# Design review: an antibody Fv against a Blastocystis ferredoxin-type protein

The target was a 2Fe-2S ferredoxin-type domain-containing protein from Blastocystis hominis, possibly a single domain of the full protein. The site comprised a short helical stretch, neighbouring loops and the C-terminal tail.

Target sequence: MAFLLRSVPLLTKRTCYSVFTRQFGVEFKLHSVADEDTIDVEADKGLTLLDVCQNEGVDVTAVCGGGGSCGSCNVILPQDLFDALPPAKEQEAELLNTVVFGRKPTSRLACCVKISEKFAGKTIEVPLPL

Starting design: VH: EVQLVESGGGVVQPGRSLRLSCAASGFTFSDYLMHWVRQAPGKGPEWVAVIRGEGRNSHSADSVKGRFTISRDNSFNTLYLQMNSLGPEDTAVYYCARGLGTIGGGISPFAFDFWGQGTLVTVSS VL: QSVLTQPPSVSGAPGQRVTISCTGSSSNSGKYGLVHWYQQLPGRAPKLLIFDNNKRASGVPDRFSGSKSGTSASLAITGLQTEDEAYYYCQSKDNELPALVFGGGTKVTVL

Modelled complex:
């Protein structure tokens, strides 16, 4: 991790000179139906949305451990984000249609969605998991 | 051997409440989704509610939402159905049912592989 | 009426093949999840026969089979026997609501 020295007057939430090797990630929101709460998250690009939910302690089912084969990690995206992402591949679409409980038109499997700049400022709904 | 034994059914007047219990044995209760399914006389089954193996997450059919509450006590391997504001339309045999398998892997957890014998609830003046 | 439609009855002679259809309503475009099938003998709880469209539950004879094509699922009973006289129900998840749904049931009569 390269150290980037920047003249930023308010860096209390960032480490510019630290031995901490933090990366600055994409900022977005998770709304957990189970917790009845919306949290702000910062996540590195390339992580799956499932990784982010698990790292933040948001209740989500992940029976297959993130392999994209189980159908247990349903999330509901805002329409604009859903439209901007690559469409679900055939296996994910099949699982969404056959095994996902409470599927919505903008549902995706969190293990099949990778964080990108397109997530910035968006709110992702995490429905009540079973 | 898997066993599910319902109890708590009976005859009640409209507007009253009733609590059903289901004693489970022969399997690791907390690993499974558990369901209530009812069947009115001369009719087919109707799914009533589901509850997660661990925790409190549940869903109920629209026909009973706000009136019925599914719960479980994993310490006593017991599933419950609290039924409030009962009407004649709630008259049925109520079955406790175990969900098959786990979510994912090509196997739906929403089949019912074991059922109890049922307990009759009659809502009558 | 139920989201899943079954014929109210079918009949066949011993040794024959019967099929039972299970079709989603046209109002939801016939979309539903994996289909499961149950046999219910009089006075008894339903018993799982077929799960996930075409997989037999433990102890179910191979003369019972299931399939799904497009918006319709089917249970087939070959080599029909007198003990097969029962009600048969299909069941699935709703594809839009957090709900499970049963068909109205089909009585199989052995002539």
């Amino acid at each position: 991790m390269a150290f980037l020295l920047r003249s930023v007057p308010l860096l209390t939430k960032r480490t510019c000179y630290s031995v901490f090797t933090r990366q600055f990630g994409v900022e977005f929101k998770l709304h957990s139906v189970a917790d009845e709460d919306t949290i702000d998250v910062e996540a590195d690009k390339g992580l799956t949305l499932l990784d982010v939910c698990q790292n933040e302690g948001v209740d989500v089912t992940a029976v297959c451990g993130g392999g994209g084969s189980c159908g247990s990690c349903n999330v509901i995206l805002p329409q604009d984000l859903f439209d901007a992402l690559p469409p679900a591949k055939e296996q994910e679409a099949e699982l969404l249609n056959t095994v996902v409980f409470g599927r919505k038109p903008t549902s995706r499997l969190a293990c099949c969605v990778k964080i990108s700049e397109k997530f910035a400022g968006k709110t992702i709904e995490v429905p009540l998991p079973l | 051997e898997v066993q599910l034994v319902e109890s708590g059914g009976g005859v009640v007047q409209p507007g009253r409440s009733l609590r059903l219990s289901c004693a489970a044995s022969g399997f690791t209760f907390s690993d499974y989704l558990m369901h209530w399914v009812r069947q009115a006389p001369g009719k087919g089954p109707e799914w009533v509610a589901v509850i997660r193996g661990e925790g409190r997450n549940s869903h109920s059919a629209d026909s009973v939402k706000g009136r019925f509450t599914i719960s479980r006590d994993n310490s006593f391997n017991t599933l419950y159905l609290q039924m409030n504001s009962l009407g004649p339309e709630d008259t049925a045999v109520y079955y406790c049912a175990r969900g098959l398998g786990t979510i994912g892997g090509g196997i739906s957890p929403f089949a019912f592989d074991f059922w109890g014998q049922g307990t009759l609830v009659t809502v009558s003046s | 009426q139920s989201v899943l439609t079954q014929p109210p009855s079918v009949s066949g002679a011993p040794g024959q093949r019967v099929t039972i259809s299970c079709t989603g309503s046209s109002s939801n475009s016939g979309k539903y999840g994996l289909v499961h099938w149950y046999q219910q003998l009089p006075g008894r709880a339903p018993k799982l026969l077929i799960f996930d469209n075409n997989k037999r539950a433990s102890g179910v004879p191979d003369r019972f089979s299931g399939s799904k094509s497009g918006t319709s699922a089917s249970l087939a009973i070959t080599g029909l026997q007198t003990e097969d006289e029962a009600y048969y129900y299909c069941q699935s998840k709703d594809n839009e609501l957090p709900a499970l749904v049963f068909g109205g049931g089909t009585k199989v009569t052995v002539l």

Numbering is sequential along each chain, not by an antibody scheme. All structures and binding outcomes here were computed, and none was measured.

In the starting design, target Phe101 and Leu130 lay against a largely hydrophobic surface that included heavy Val50, His59 and Phe110. The light chain covered target Asn97 through Gly102. Each trial altered the template, meaning the best design up to that point.

## 1. Heavy I103M/A111G and light G30V

Heavy Ile103, in CDR-H3, rested against target Ser72 and Leu130, while heavy Ala111 and light Gly30 had no stable target contact. With all three changes in place, the binder was predicted to bind better and became the template.

None of the new residues engaged the target consistently. However, heavy His59 took over from heavy Asn57 in hydrogen bonding to the target Pro129 backbone, and the light Glu96 backbone bonded to target Lys104. The benefit may have been indirect, and no single change could be credited.

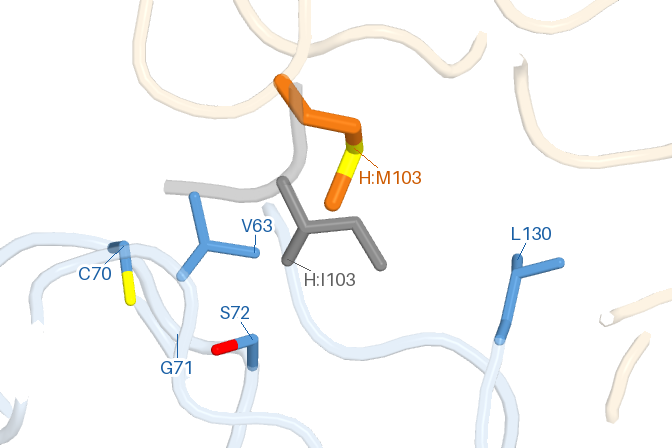
Heavy I103M, with the old side chain in gray, the new one in orange, and target Val63, Cys70, Gly71, Ser72 and Leu130 in blue. In every panel, a dashed line is a polar contact in that particular model; the text goes by what most predictions agree on, which may be fewer bonds.

## 2. Heavy H59L

Heavy His59, in CDR-H2, touched target Phe101, Leu128 and Leu130 and hydrogen bonded to the Pro129 backbone. According to the model, H59L likely diminished binding greatly, and it was dropped.

Leucine reached the same hydrophobic residues but could not form the hydrogen bond, and heavy Val50 lost its target contacts. Hydrophobic bulk alone apparently could not replace a ring that offered both packing and a polar interaction.

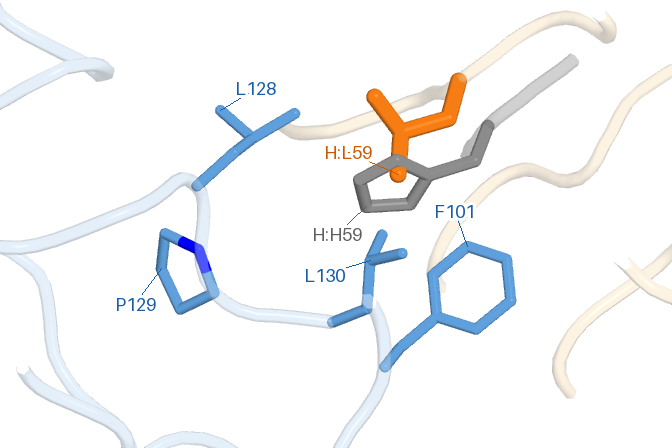
Heavy H59L beside target Phe101, Leu128, Pro129 and Leu130.

## 3. Light A99E

Light Ala99, in CDR-L3, only grazed target Phe101. In the A99E variant, predicted recognition of the target was poorer, so alanine stayed.

Glutamate remained just as marginal, while the bond to the target Pro129 backbone passed from heavy His59 back to Asn57. A charge with no partner may have been costly so near the hydrophobic centre of the interface.

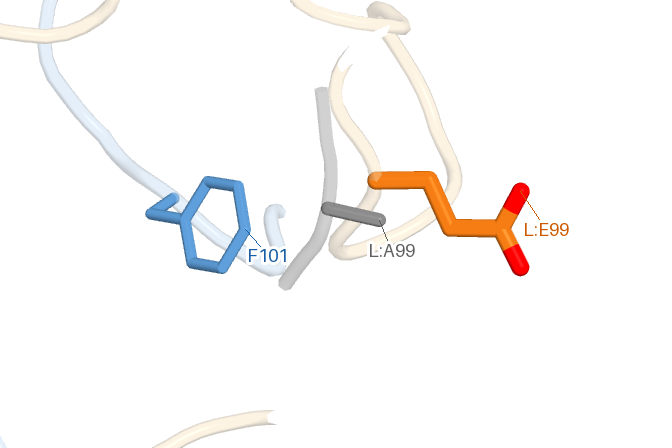
Light A99E beside target Phe101.

## 4. Light L97F

Light Leu97, also in CDR-L3, brushed target Gly102, Arg103 and Lys104. With L97F in place, the binder was expected to bind better, and the change was carried forward.

Phenylalanine touched the same residues just as lightly, but nearby light Asn95 now lay against target Arg103. The ring may have helped position its loop, although its own contacts did not explain the gain.

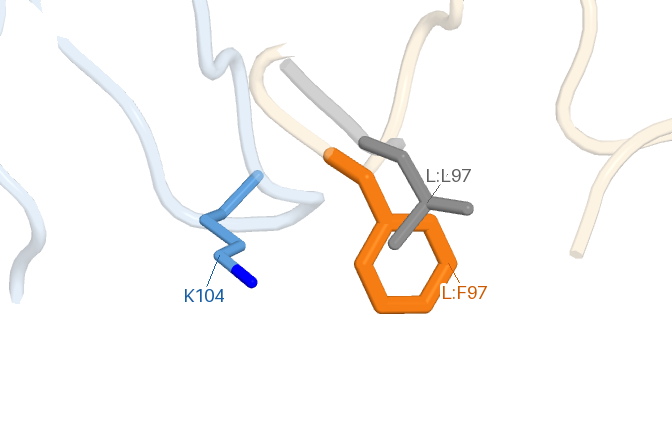
Light L97F near target Lys104.

## 5. Heavy G105P

Heavy Gly105, in CDR-H3, had no lasting contact with the target. The model indicated that G105P likely enhanced binding, and it joined the template.

Proline only skimmed target Val63, but its neighbours engaged: heavy Met103 met target Val99, and heavy Ile107 met Cys70 and Val99. Light Pro98 lost contact with target Gly102. Proline restricts a backbone that glycine leaves flexible, so it plausibly held the loop with its hydrophobic side chains facing the target.

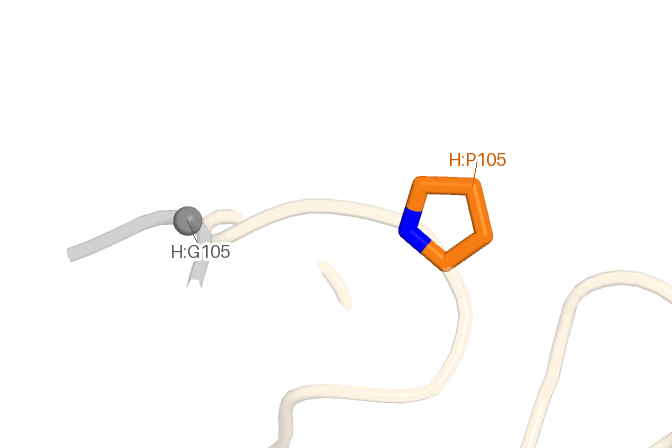
Heavy G105P, with the old binder overlaid on the new pose and no target residue close enough to draw.

## 6. Light Y32W

Light Tyr32, in CDR-L1, lay against Asn97 in the target helix. In the Y32W variant, modelled recognition was far poorer, and tyrosine was retained.

Tryptophan made no stable contact, and the binder shifted on the target. CDR-H2 lost the salt bridge from heavy Arg56 to target Asp59, along with hydrogen bonds from heavy Arg52 to the target Leu130 backbone and from heavy Asn57 to target Thr61. The larger ring probably did not fit beside the helix.

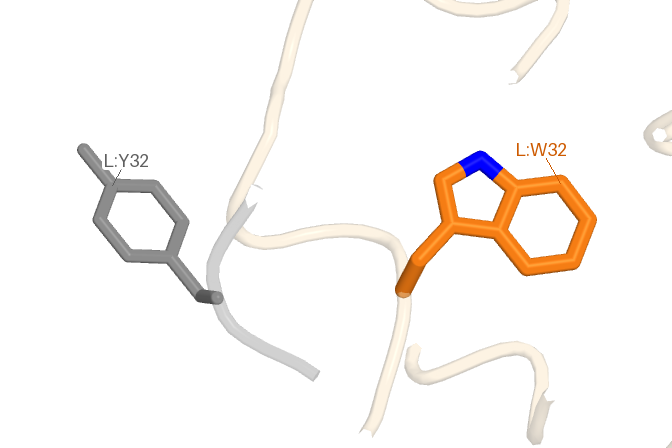
Light Y32W, with the old binder overlaid on the new pose and no target residue within drawing range.

## 7. Heavy N57D/S108T and light Y32F

Heavy Asn57 hydrogen bonded to target Thr61 and touched Pro129 and Leu130. Heavy Ser108 grazed target Thr98 and Val99, and light Tyr32 met target Asn97. With these changes, the binder was predicted to bind much worse, and none was kept.

Light Phe32 preserved its contact, but heavy Asp57 held only target Pro129 and heavy Thr108 had no regular partner. Repulsion between the new aspartate and target Asp59 was one possible cause, though the changes were not separated.

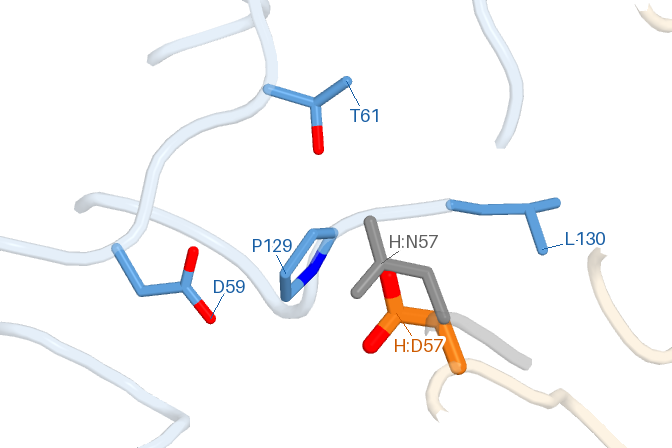
Heavy N57D among target Asp59, Thr61, Pro129 and Leu130.

## 8. Heavy F110Y

Heavy Phe110, in CDR-H3, sat among target Val99, Phe101 and Leu130. By the model's account, F110Y likely weakened binding sharply, so the template stood.

Tyrosine kept those contacts and added a hydrogen bond to the target Val99 backbone. Meanwhile, heavy Ile107 left target Cys70 and Val99, and light Lys93 lost its bond to the target Leu96 backbone. Accommodating a hydroxyl in this nonpolar cluster seemed to cost more than the new bond returned.

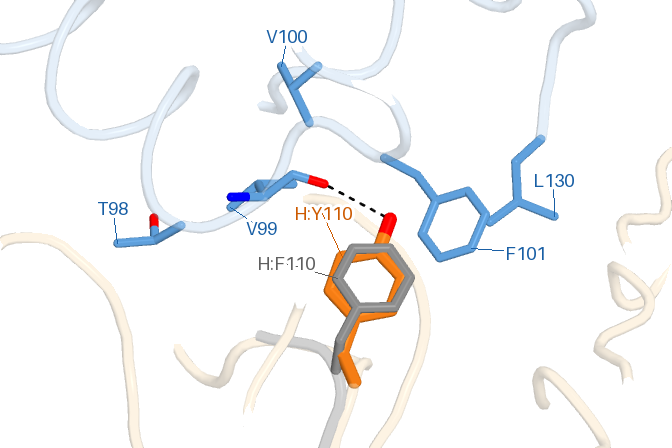
Heavy F110Y with target Thr98, Val99, Val100, Phe101 and Leu130.

## 9. Heavy H59V and light L34S/A99Y

In this template, heavy His59 contacted target Phe101, Leu128 and Leu130 and bonded to the backbone of Leu128 and Pro129. Light Leu34 rested on target Thr98, and light Ala99 brushed target Phe101. The variant's computed recognition was much poorer, and it was set aside.

Heavy Val59 lost target Leu128 and the backbone bonds, light Ser34 scarcely reached target Thr98, and light Tyr99 added no firm contact. Either smaller side chain could have loosened the interface, but their shares were unresolved.

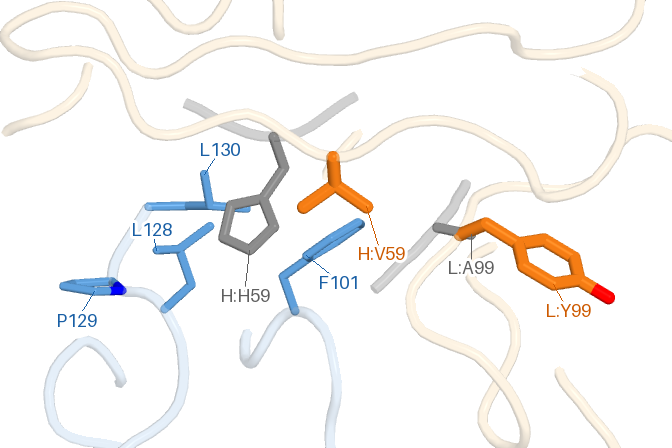
Heavy H59V and light A99Y with target Phe101, Leu128, Pro129 and Leu130.

## 10. Light G33L

Light Gly33, in CDR-L1, made only glancing contact with target Asn97. With G33L in place, the binder was expected to bind far worse, so glycine remained.

Leucine gained no closer hold on that residue. Across the interface, heavy Asn57 lost target Thr61 and Leu130, and heavy His59 lost its bond to the target Leu128 backbone. Adding a side chain may have distorted CDR-L1 and altered how the whole Fv sat.

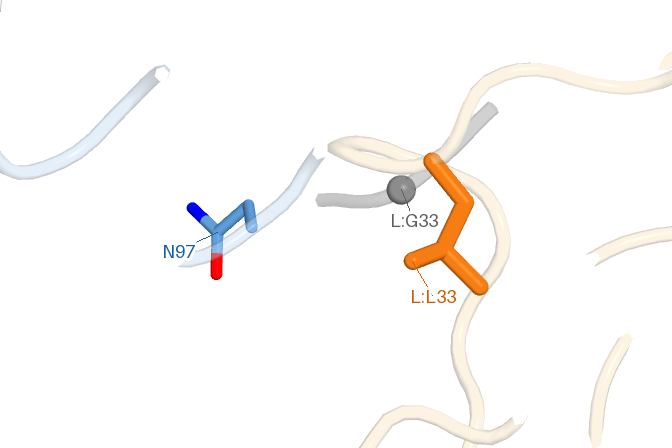
Light G33L beside target Asn97.

## 11. Heavy S108A

Heavy Ser108, in CDR-H3, lay just within reach of target Thr98 and Val99. The model suggested that S108A greatly diminished binding, and it was not adopted.

Alanine kept the same faint contacts, yet heavy Asn57 and His59 lost their respective bonds to target Thr61 and the Leu128 backbone. The local contacts did not explain the result, although the serine hydroxyl may have supported the loop's shape.

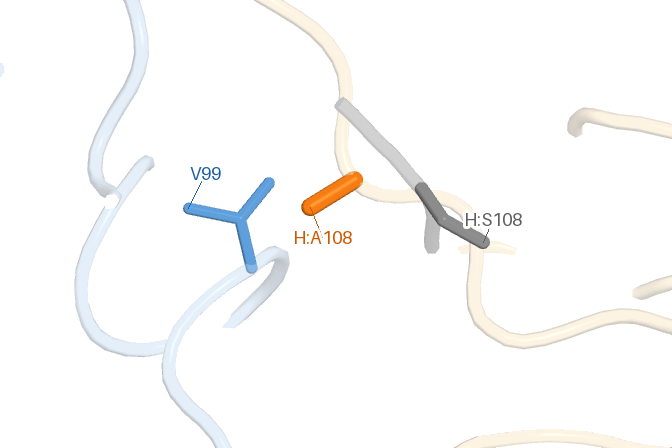
Heavy S108A near target Val99.

## 12. Light G33K

This change put lysine in place of light Gly33, at the edge of target Asn97. In the G33K variant, predicted recognition was far poorer, and the template was unchanged.

The binder could not be placed reliably, so no new contacts could be read. Since both a hydrophobic and a charged replacement fared badly, the position probably needed glycine's small size or backbone freedom.

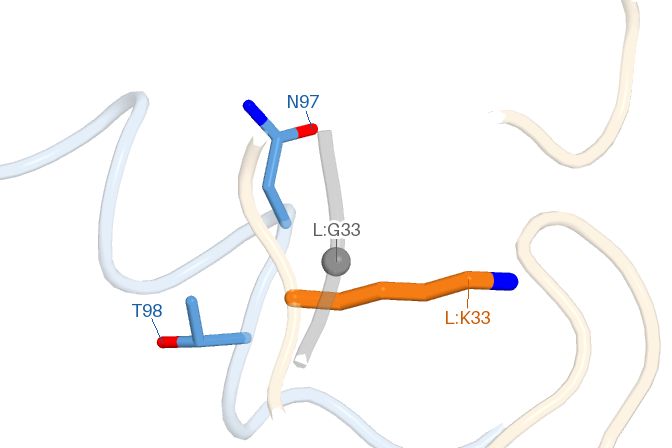
Light G33K with target Asn97 and Thr98.

## 13. Heavy P109Y

Heavy Pro109, in CDR-H3, lightly touched target Thr98 and Val99. With P109Y in place, modelled binding was much worse, and proline was kept.

Tyrosine pressed against target Val99, but heavy Met103 and Ile107 both lost that residue, and Ile107 also left target Cys70. The new contact apparently came at the expense of the surrounding loop's arrangement.

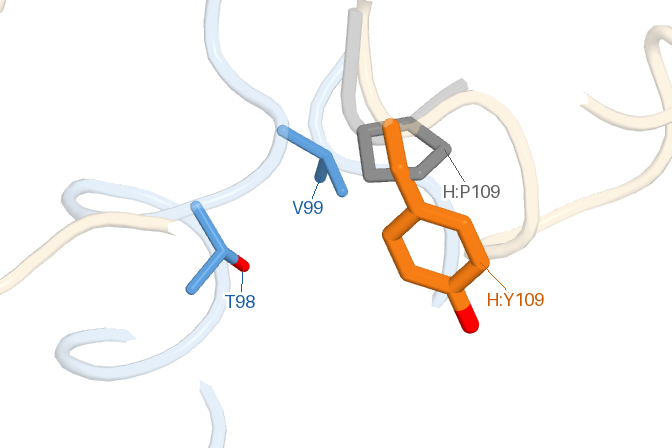
Heavy P109Y beside target Thr98 and Val99.

## 14. Heavy P109A

The same heavy Pro109, on the fringe of target Thr98 and Val99, was changed to alanine. From the model's output, P109A likely reduced binding severely, and it was discarded.

Alanine had no persistent contact, and heavy Arg52 and Asn57 lost their respective bonds to the target Leu130 backbone and Thr61. With both large and small replacements disfavored, proline's backbone constraint seemed the likeliest requirement.

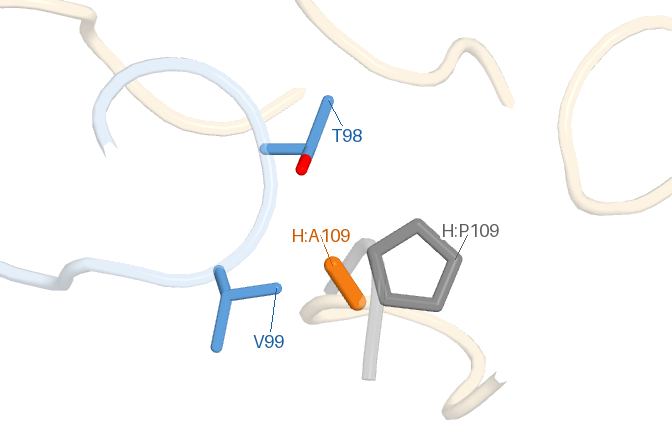
Heavy P109A beside target Thr98 and Val99.

## 15. Heavy R52S and light E96S/P98A

Heavy Arg52 lay against target Leu130 and bonded to its backbone. The light Glu96 backbone bonded to target Lys104, and light Pro98 contacted target Phe101. In this variant, recognition was computed to be far poorer, and the changes were dropped.

No dependable binding geometry emerged. Trimming side chains beside both target Leu130 and Phe101 may have undermined the core, but no individual change could be blamed.

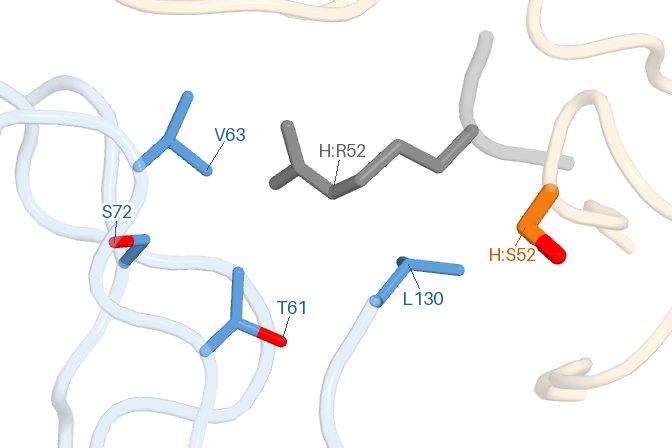
Heavy R52S with target Thr61, Val63, Ser72 and Leu130.

## 16. Heavy R56F/S108I and light E96I

Heavy Arg56 formed a salt bridge with target Asp59, heavy Ser108 grazed target Thr98 and Val99, and light Glu96 bonded through its backbone to target Lys104. With three hydrophobic replacements, the binder was predicted to bind much worse, and the template stayed.

The modelled complex was too uncertain to interpret. Phenylalanine could not have preserved the salt bridge, and heavy Ser108 had already appeared sensitive, but either explanation remained tentative.

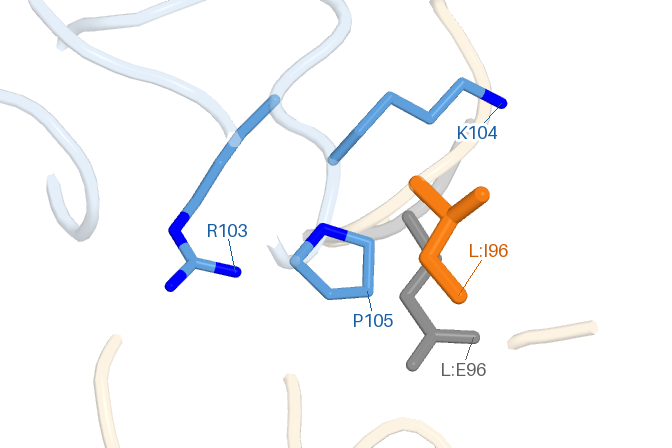
Light E96I near target Arg103, Lys104 and Pro105, with the variant overlaid on the earlier design's pose.

## 17. Heavy H59V

Here heavy His59, which touched target Phe101, Leu128 and Leu130 and bonded to the tail backbone, was changed to valine alone. The model indicated that H59V likely diminished binding greatly, so histidine was retained.

Valine kept target Phe101 and Leu130 but lost Leu128 and the backbone bonds. This change could therefore cause a large predicted loss without the light chain changes of trial 9. As with leucine, the missing hydrogen bonding was a likely reason.

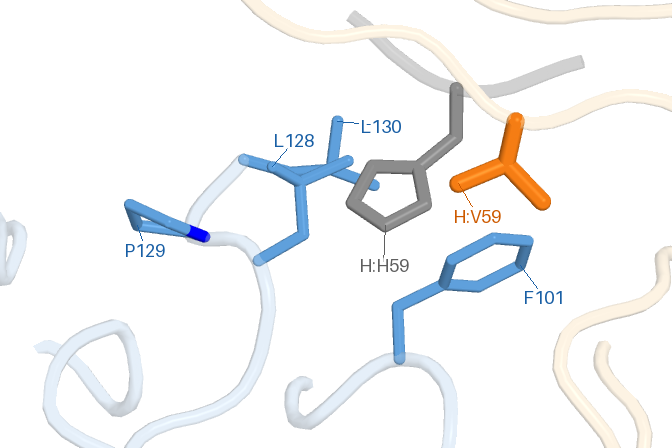
Heavy H59V beside target Phe101, Leu128, Pro129 and Leu130.

## The resulting design

The best design came from trial 5 and carried heavy I103M/G105P/A111G and light G30V/L97F. It was predicted to bind far better than the starting design, with a confidently modelled interface.

Final design: VH: EVQLVESGGGVVQPGRSLRLSCAASGFTFSDYLMHWVRQAPGKGPEWVAVIRGEGRNSHSADSVKGRFTISRDNSFNTLYLQMNSLGPEDTAVYYCARGLGTMGPGISPFGFDFWGQGTLVTVSS VL: QSVLTQPPSVSGAPGQRVTISCTGSSSNSVKYGLVHWYQQLPGRAPKLLIFDNNKRASGVPDRFSGSKSGTSASLAITGLQTEDEAYYYCQSKDNEFPALVFGGGTKVTVL

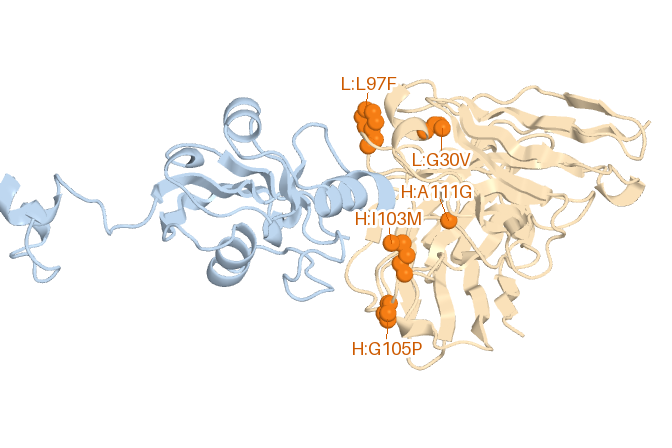
The whole final complex, with the target in pale blue, the binder in pale orange and the side chains that differ from the start as orange spheres.

## What this target wants from a binder

The predictions favored a hydrophobic core around target Val99, Phe101 and Leu130. Heavy Phe110 reached all three and was preferred without a hydroxyl. Heavy Trp47 and light Pro98 and Leu100 surrounded target Phe101, heavy Val50 met target Leu130, and heavy Met103 and Ile107 covered target Val99.

Around that core, the favored design used polar side chains. Heavy His59 and Arg52 bonded to the backbone of the target's tail, heavy Asn57 to target Thr61, and heavy Arg56 paired with target Asp59. Of these, only the histidine was tested alone. Light Lys93 bonded to the target backbone at Leu96, Asn97 and Val100, while light Tyr32 and Leu34 lay against the helix.

Loop shape also appeared to matter at positions with little direct contact. The predictions favored proline at heavy 105 and 109, serine at heavy 108, glycine at light 33 and phenylalanine at light 97. They disfavored aliphatic residues at heavy 59, tryptophan at light 32, glutamate at light 99, and new contacts gained at the cost of existing CDR-H3 packing.